Researcher: One arginine stands out at this site on a DUF3846 domain-containing protein. It sits in a loop, surrounded by VL side chains of the starting antibody Fv.

The target is: MIASPIEILIIRQDGSYQIEKVPSDIKRLSNLVGGHLQAKTTNSATLWFNSHGKREKLPTNYMATYLWWKLDPASESRDTISGPCVITGPANDVLEATDIYPDVLDLHAAMDLAHEEVRP

The starting design is: VH: QVELVQSGAEVKKPGESLKISCKGSGYRFTMFPHGWVRQAPGKGLEWMGIIYYIMGTIRYSPSFQGQVTISADKSISTAYLQWSSLKASDTAMYYCARLGEPLPQQAFEYWGQGTLVTVSS VL: DIALTQPASVSGSPGQSITISCTGTSSDIGGYDYVSWYQQHPGKAPKLMIYEVSNRPSGVSNRFSGSKSGNTASLTISGLQAEDEADYYCSSYDDSNRILVFGGGTKLTVL

Computed backbone of the complex, before any changes:
Amino acid sequence: MIASPIEILIIRQDGSYQIEKVPSDIKRLSNLVGGHLQAKTTNSATLWFNSHGKREKLPTNYMATYLWWKLDPASESRDTISGPCVITGPANDVLEATDIYPDVLDLHAAMDLAHEEVRP
Amino acid sequence: QVELVQSGAEVKKPGESLKISCKGSGYRFTMFPHGWVRQAPGKGLEWMGIIYYIMGTIRYSPSFQGQVTISADKSISTAYLQWSSLKASDTAMYYCARLGEPLPQQAFEYWGQGTLVTVSS
Amino acid sequence: DIALTQPASVSGSPGQSITISCTGTSSDIGGYDYVSWYQQHPGKAPKLMIYEVSNRPSGVSNRFSGSKSGNTASLTISGLQAEDEADYYCSSYDDSNRILVFGGGTKLTVL
Repeated sequence: MIASPIEILIIRQDGSYQIEKVPSDIKRLSNLVGGHLQAKTTNSATLWFNSHGKREKLPTNYMATYLWWKLDPASESRDTISGPCVITGPANDVLEATDIYPDVLDLHAAMDLAHEEVRP
Repeated sequence: QVELVQSGAEVKKPGESLKISCKGSGYRFTMFPHGWVRQAPGKGLEWMGIIYYIMGTIRYSPSFQGQVTISADKSISTAYLQWSSLKASDTAMYYCARLGEPLPQQAFEYWGQGTLVTVSS
Repeated sequence: DIALTQPASVSGSPGQSITISCTGTSSDIGGYDYVSWYQQHPGKAPKLMIYEVSNRPSGVSNRFSGSKSGNTASLTISGLQAEDEADYYCSSYDDSNRILVFGGGTKLTVL
């Protein structure tokens, strides 16, 4: 049985990102974040990342962390995401990733534009 | 390569305004929050506040809320600390600092050289 | 005022180990692993020595180590050297106000 593709946002630690359509597959998500898959679910999205990222001393993913804080204001300043992060729609009742909402893509795009690179 | 260069020492009188600056180079300025730290002569470090550019958030220590203004000009990679009316008790060294790269939150890895502000009659 | 508590001073001889304590509450040191230590020589900006309780930034000697237990964090300096004479500040995230706080500082004298 072939899973229908879902749209996902991949944010890397350096702020680079990629929007892809991929099969909804937990093993694929785990590979994208480097294993030890963990999820943070908000009303609008699920953020998937490596639960050992801080222990492995992976760099803080500032853009993913800020997106998470925007989507879940209670988390602001209290915790961060390290390593690559995948954003999907809210995980369903069987913990499957779903299509990222257009509003979440729009929020990321606005944040990315507000993050203007200024080089001396 | 990360460098924070602050504006020069200031000698002011009570009641005058002041805006001091901190220019960051060698990194993507708006990716990282920047904080301000005060050190009165012979005293310890006091956290004043932090600005998160992407979040659009400025957080102040309660002791400094309403006493100073933190701002930035992103186009020139510069953060500011400003007083509308200086007091003699504002005499101190003021540092700007940036959070670290591998791990971040609430740890200032990079520091400016400091700006000495002297307020006296 | 709502600062973390450090001893005002500590001393040791070259080659010895010393420990500087930093005591807070469950809303800061006890509740979060956002504890840092800074070294400050006279006339110089602070230098980050330890972050997240026990991690060293690149370029910091492994003679410096950090730990915590309950509401108390500790900085240990082994193999004490003359250049370690400085002021040491702990800091922590404080969730009660979602801000950073510093300890009052500890003057280390190397005898």

How do they meet?

Modeller: Every structure and outcome here is computed, not measured. Binder residues carry VH or VL and are numbered sequentially along each chain, not by an antibody scheme; the rest belong to the target. That arginine, R78, lies against VL Y32 and VL Y34 and pairs with VL D95. VH covers a helical surface including Y62, Y66, W69 and H115.

Researcher: Does VH M55->I raise binding?

Modeller: It is predicted to, and this becomes the current lead. In CDR-H2, both residues rest on Y66, W69 and K70. A backbone hydrogen bond to K70 disappears, while VH M31 gains contact with M63. The less flexible isoleucine may suit this aromatic patch.

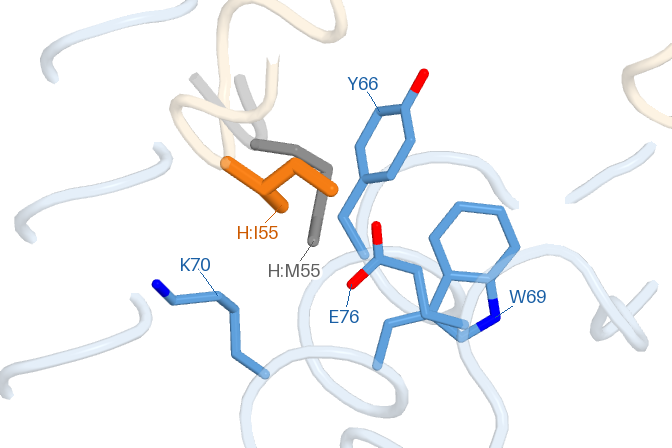
VH M55->I beside Y66, W69, K70 and E76, with the old side chain gray, the new one orange and target residues blue. Here and below, any dashes link polar atoms that lie close in one sampled model; the description keeps to bonds found in a majority of the models.

Researcher: Is VH I54->Y with VL Y34->W a gain, a loss or neutral?

Modeller: A large predicted loss. In the current lead, VH I54 of CDR-H2 nestles among M63, Y66, M111 and H115, while VL Y34 of CDR-L1 lies against R78 and hydrogen-bonds to its backbone. The variant cannot be placed reliably, so its contacts are unknown. The larger rings may crowd the interface, but neither edit can be singled out.

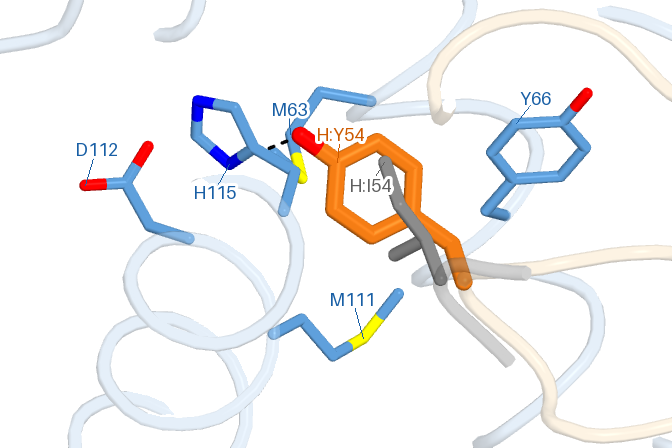
VH I54->Y with target M63, Y66, M111, D112 and H115.

Researcher: Suppose VH T57->S and VH L103->V are introduced. What happens to binding?

Modeller: It is expected to improve, and both carry forward. In CDR-H2, VH T57 only grazes E76, whereas serine hydrogen-bonds to it, perhaps because its hydroxyl turns more freely without the methyl. VH position 103 in CDR-H3 just brushes T60 and Y62 either way. The new bond is a plausible cause, though the edits come together.

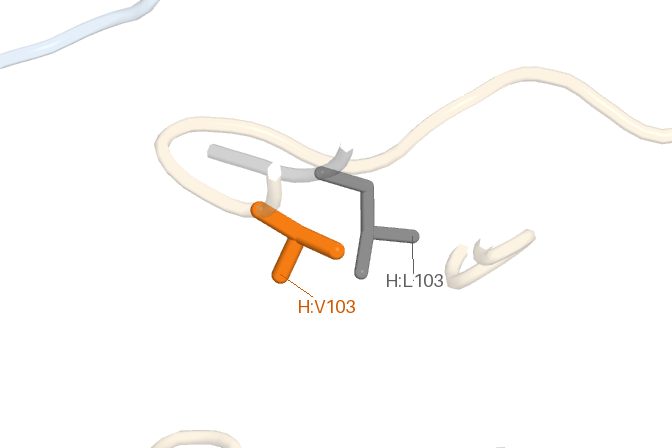
VH L103->V, with no target residue near enough to draw.

Researcher: Does VH P104->Q strengthen binding?

Modeller: No, predicted binding falls. This CDR-H3 proline hardly reaches T60, and glutamine settles against T80. That added contact doesn't explain the decline; the proline ring may help hold the loop's shape.

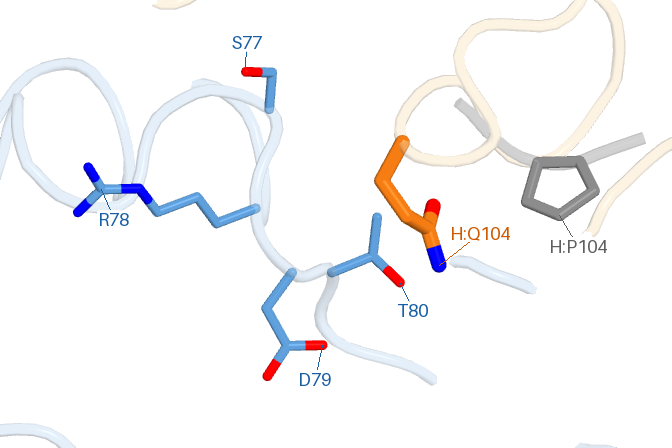
VH P104->Q with target S77, R78, D79 and T80, the old binder overlaid on the new pose.

Researcher: How would you label VH P102->V with VL D95->T: gain, loss or neutral?

Modeller: Loss, and a large one, as modelled. VH P102 in CDR-H3 rests on P59, and VL D95 in CDR-L3 forms a salt bridge with R78. No dependable arrangement emerges for the variant. Threonine lacks the charge for that bridge and valine lacks proline's backbone restraint, so either could contribute.

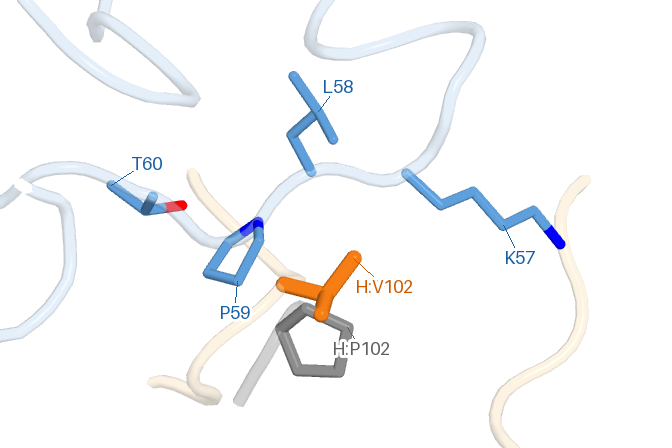
VH P102->V with target K57, L58, P59 and T60.

Researcher: What would happen with VH M31->I and VL N55->E?

Modeller: Predicted binding improves, and both join the current lead. In CDR-H1, isoleucine keeps methionine's contacts with Y62 and H115 and its backbone hydrogen bond to Y66. In CDR-L2, glutamate turns a glancing contact with K57 into a salt bridge. VL Y93 also gains a hydrogen bond to S77. Charge pairing or a stiffer hydrophobic side chain could each help.

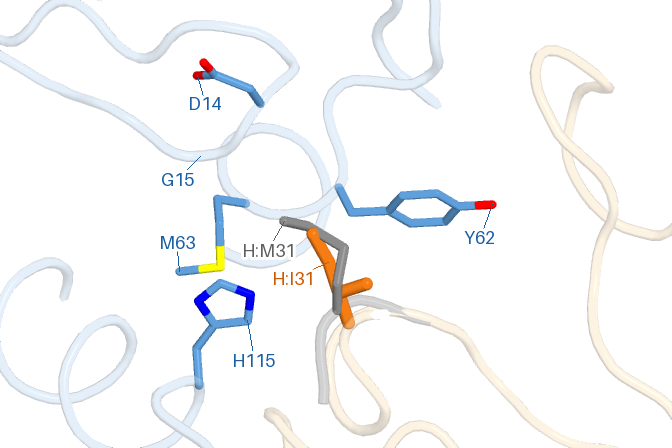
VH M31->I with target D14, G15, Y62, M63 and H115.

Researcher: Do VH Q105->A and VL R98->K raise binding?

Modeller: They don't; they lower it sharply in the prediction. VH Q105 in CDR-H3 lies against D79 and T80, while alanine scarcely reaches T80. VL R98 in CDR-L3 hydrogen-bonds to the backbone of P73, A74 and E76 and leans on E76 and R78. Lysine loses all that, yet still puts positive charge near R78. The bond from VL Y93 to S77 goes too. Arginine's broad array of hydrogen-bond donors may matter, although this pair doesn't isolate it.

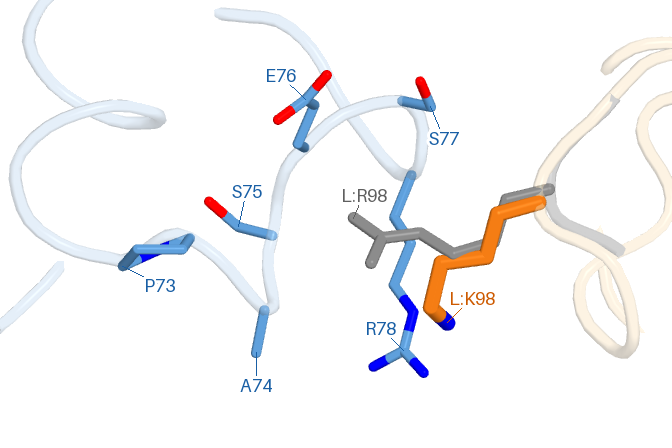
VL R98->K with the target stretch from P73 to R78.

Researcher: Gain, loss or neutral for VH I31->L with VH I54->L?

Modeller: A computed loss. VH L31 keeps the same partners as isoleucine. VH L54 retains Y66 and H115 but trades M111 for M63 and A114. Hydrogen bonds disappear between framework VH K74 and the A114 backbone, and between VL Y93 and S77. Hydrophobicity hardly changes, which suggests that branching matters at one or both positions.

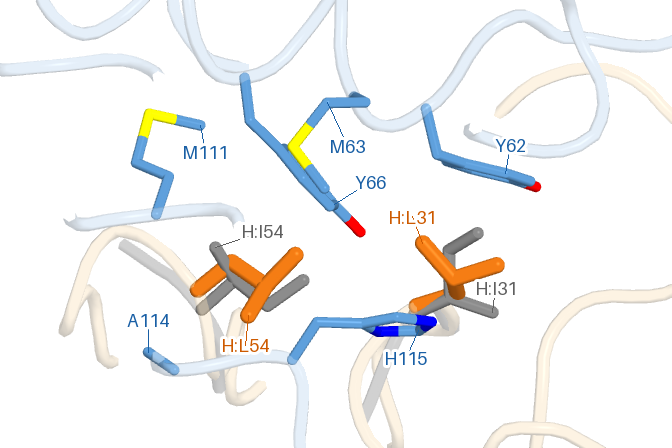
VH I54->L and VH I31->L with target Y62, M63, Y66, M111, A114 and H115.

Researcher: Suppose the binder takes VL Y93->Q and VL D95->E. What follows?

Modeller: Binding is expected to weaken greatly. In CDR-L3, tyrosine's packing and hydrogen bond with S77 give way to faint contacts with S77 and R78. Glutamate keeps aspartate's charge but loses the R78 salt bridge, so reach may count as well as charge. Elsewhere, VL Y34 and VH K74 lose their bonds to the backbone of R78 and A114, respectively, and VH L99 leaves Y62.

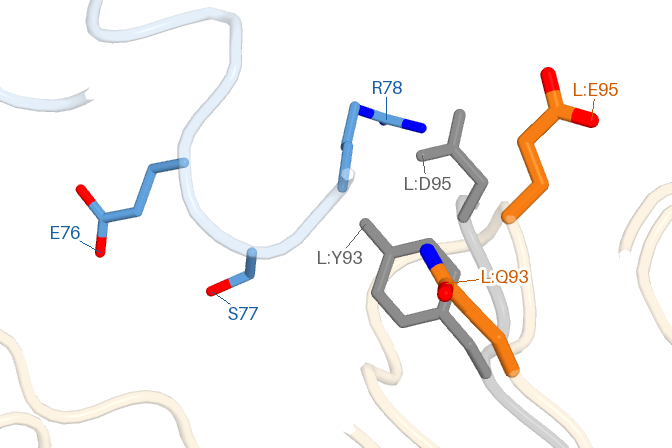
VL Y93->Q and VL D95->E with target E76, S77 and R78.

Researcher: Does pairing VH Q105->A with VL Y93->W improve binding?

Modeller: No, modelled binding drops. Alanine gives up D79 and T80 and finds no lasting partner. Tryptophan still covers S77 but, lacking tyrosine's hydroxyl, makes no hydrogen bond there. VH L99 also slips off Y62, and VL Y34 stops lying against R78. Both variants with this alanine fare poorly, consistent with a gap left at the interface, but each has a second edit.

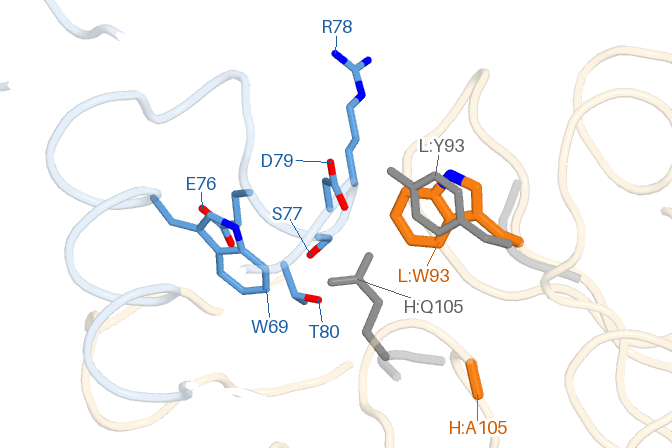
VL Y93->W and VH Q105->A with target W69 and the stretch from E76 to T80.

Researcher: Which label fits VH I54->L with VL Y32->G?

Modeller: Loss, by prediction. Leucine again exchanges M111 for A114. In CDR-L1, VL Y32 only skims R78 in the current lead, and glycine makes no stable contact. VL Y34 loses its hold on R78 and VH L99 leaves Y62. A new backbone hydrogen bond from VL D95 to R78 and contact between VL R98 and A74 apparently don't compensate. The tyrosine may support its neighbours, or the leucine may be responsible.

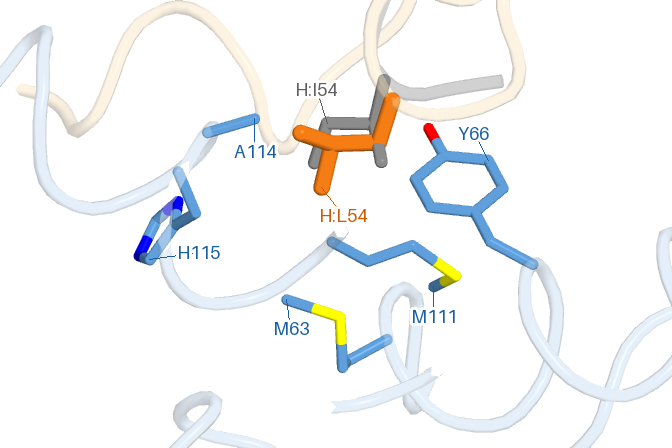
VH I54->L with target M63, Y66, M111, A114 and H115.

Researcher: What would VL Y34->N do on its own?

Modeller: It would probably weaken binding, the prediction says. Tyrosine lies along R78 and bonds to its backbone, whereas asparagine keeps no consistent contact. VH T30 gains V118 and VH K74 forms a salt bridge with E117, while VH L99 loses Y62. This single edit suggests that a short polar group cannot replace the ring's reach and surface.

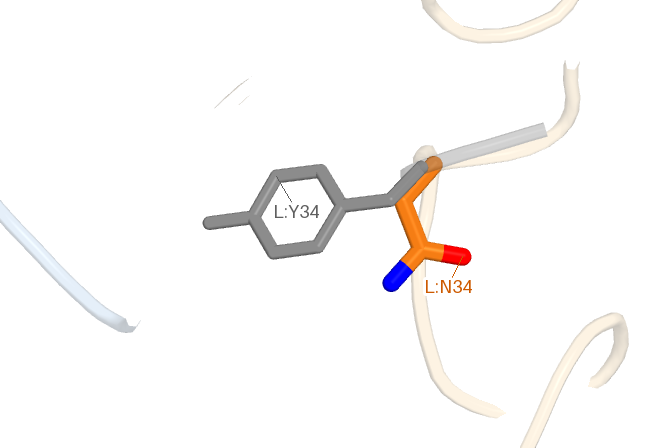
VL Y34->N, the old binder overlaid on the new pose, with no target residue near enough to draw.

Researcher: Does VL R98->Q raise binding?

Modeller: It doesn't; computed binding declines. Glutamine removes the like charge beside R78 and keeps the bond to the E76 backbone, but loses those to P73 and A74, along with arginine's packing. Contacts also lapse between VH K74 and A114, VH L99 and Y62, and the VL Y34 ring and R78. As with lysine, the inference is that arginine's bonding outweighs its awkward charge.

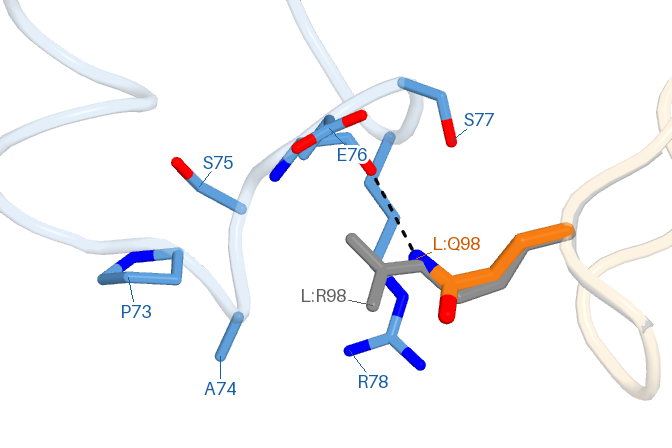
VL R98->Q with the target stretch from P73 to R78.

Researcher: Is VH Q105->I with VL E55->N a gain, a loss or neutral?

Modeller: A predicted gain, and both are kept. Isoleucine retains T80 and trades D79 for Y62 and W69, while VH E101 gains a backbone hydrogen bond to Y62. The restored asparagine gives up the salt bridge and only brushes K57. VH L99 leaves Y62, and VL Y93 loses its S77 bond. Hydrophobic contact with the aromatic rings plausibly outweighs these losses, though neither edit is tested alone.

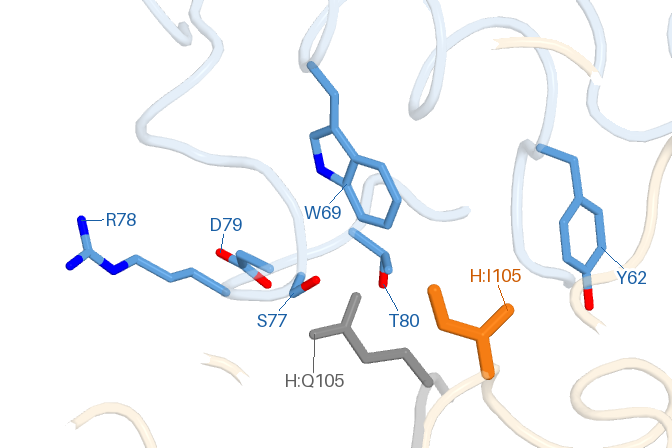
VH Q105->I with target Y62, W69, S77, R78, D79 and T80.

Researcher: Which design comes out best overall?

Modeller: That one, with a confidently modelled interface and far better predicted binding than the start. It carries VH M31->I, VH M55->I, VH T57->S, VH L103->V and VH Q105->I, with VL back at its starting sequence.

Its sequence is: VH: QVELVQSGAEVKKPGESLKISCKGSGYRFTIFPHGWVRQAPGKGLEWMGIIYYIIGSIRYSPSFQGQVTISADKSISTAYLQWSSLKASDTAMYYCARLGEPVPIQAFEYWGQGTLVTVSS VL: DIALTQPASVSGSPGQSITISCTGTSSDIGGYDYVSWYQQHPGKAPKLMIYEVSNRPSGVSNRFSGSKSGNTASLTISGLQAEDEADYYCSSYDDSNRILVFGGGTKLTVL

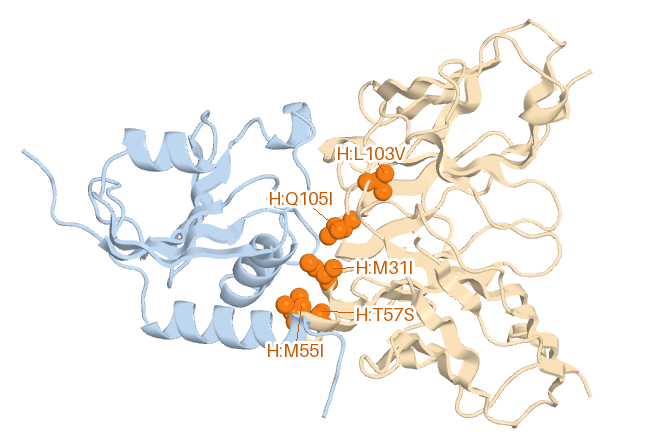
The whole final complex, target pale blue and binder pale orange, with side chains that differ from the start as orange spheres.

Researcher: What does this target want from a binder?

Modeller: On the helical surface around Y62, Y66, W69 and H115, the predictions favor compact, branched hydrophobes: isoleucine at VH positions 31, 54, 55 and 105, alongside aromatic VH F32 and VH Y52. From P73 to R78, they favor precisely placed polar groups. VH S57 and VH R59 meet E76, VL D95 pairs with R78, VL Y34 and VL R98 bond to the target backbone, and VL Y93 covers S77. The K57 salt bridge appears dispensable.

They disfavor replacing VH P104 or VL R98 with glutamine, or VL Y34 with asparagine. Less certainly, since the edits are paired, they argue against leucine or tyrosine at VH 54, alanine at VH 105, and disturbing VH P102, VL Y93 or VL D95. Matching a residue's charge or hydrophobicity is no guarantee of keeping its contacts.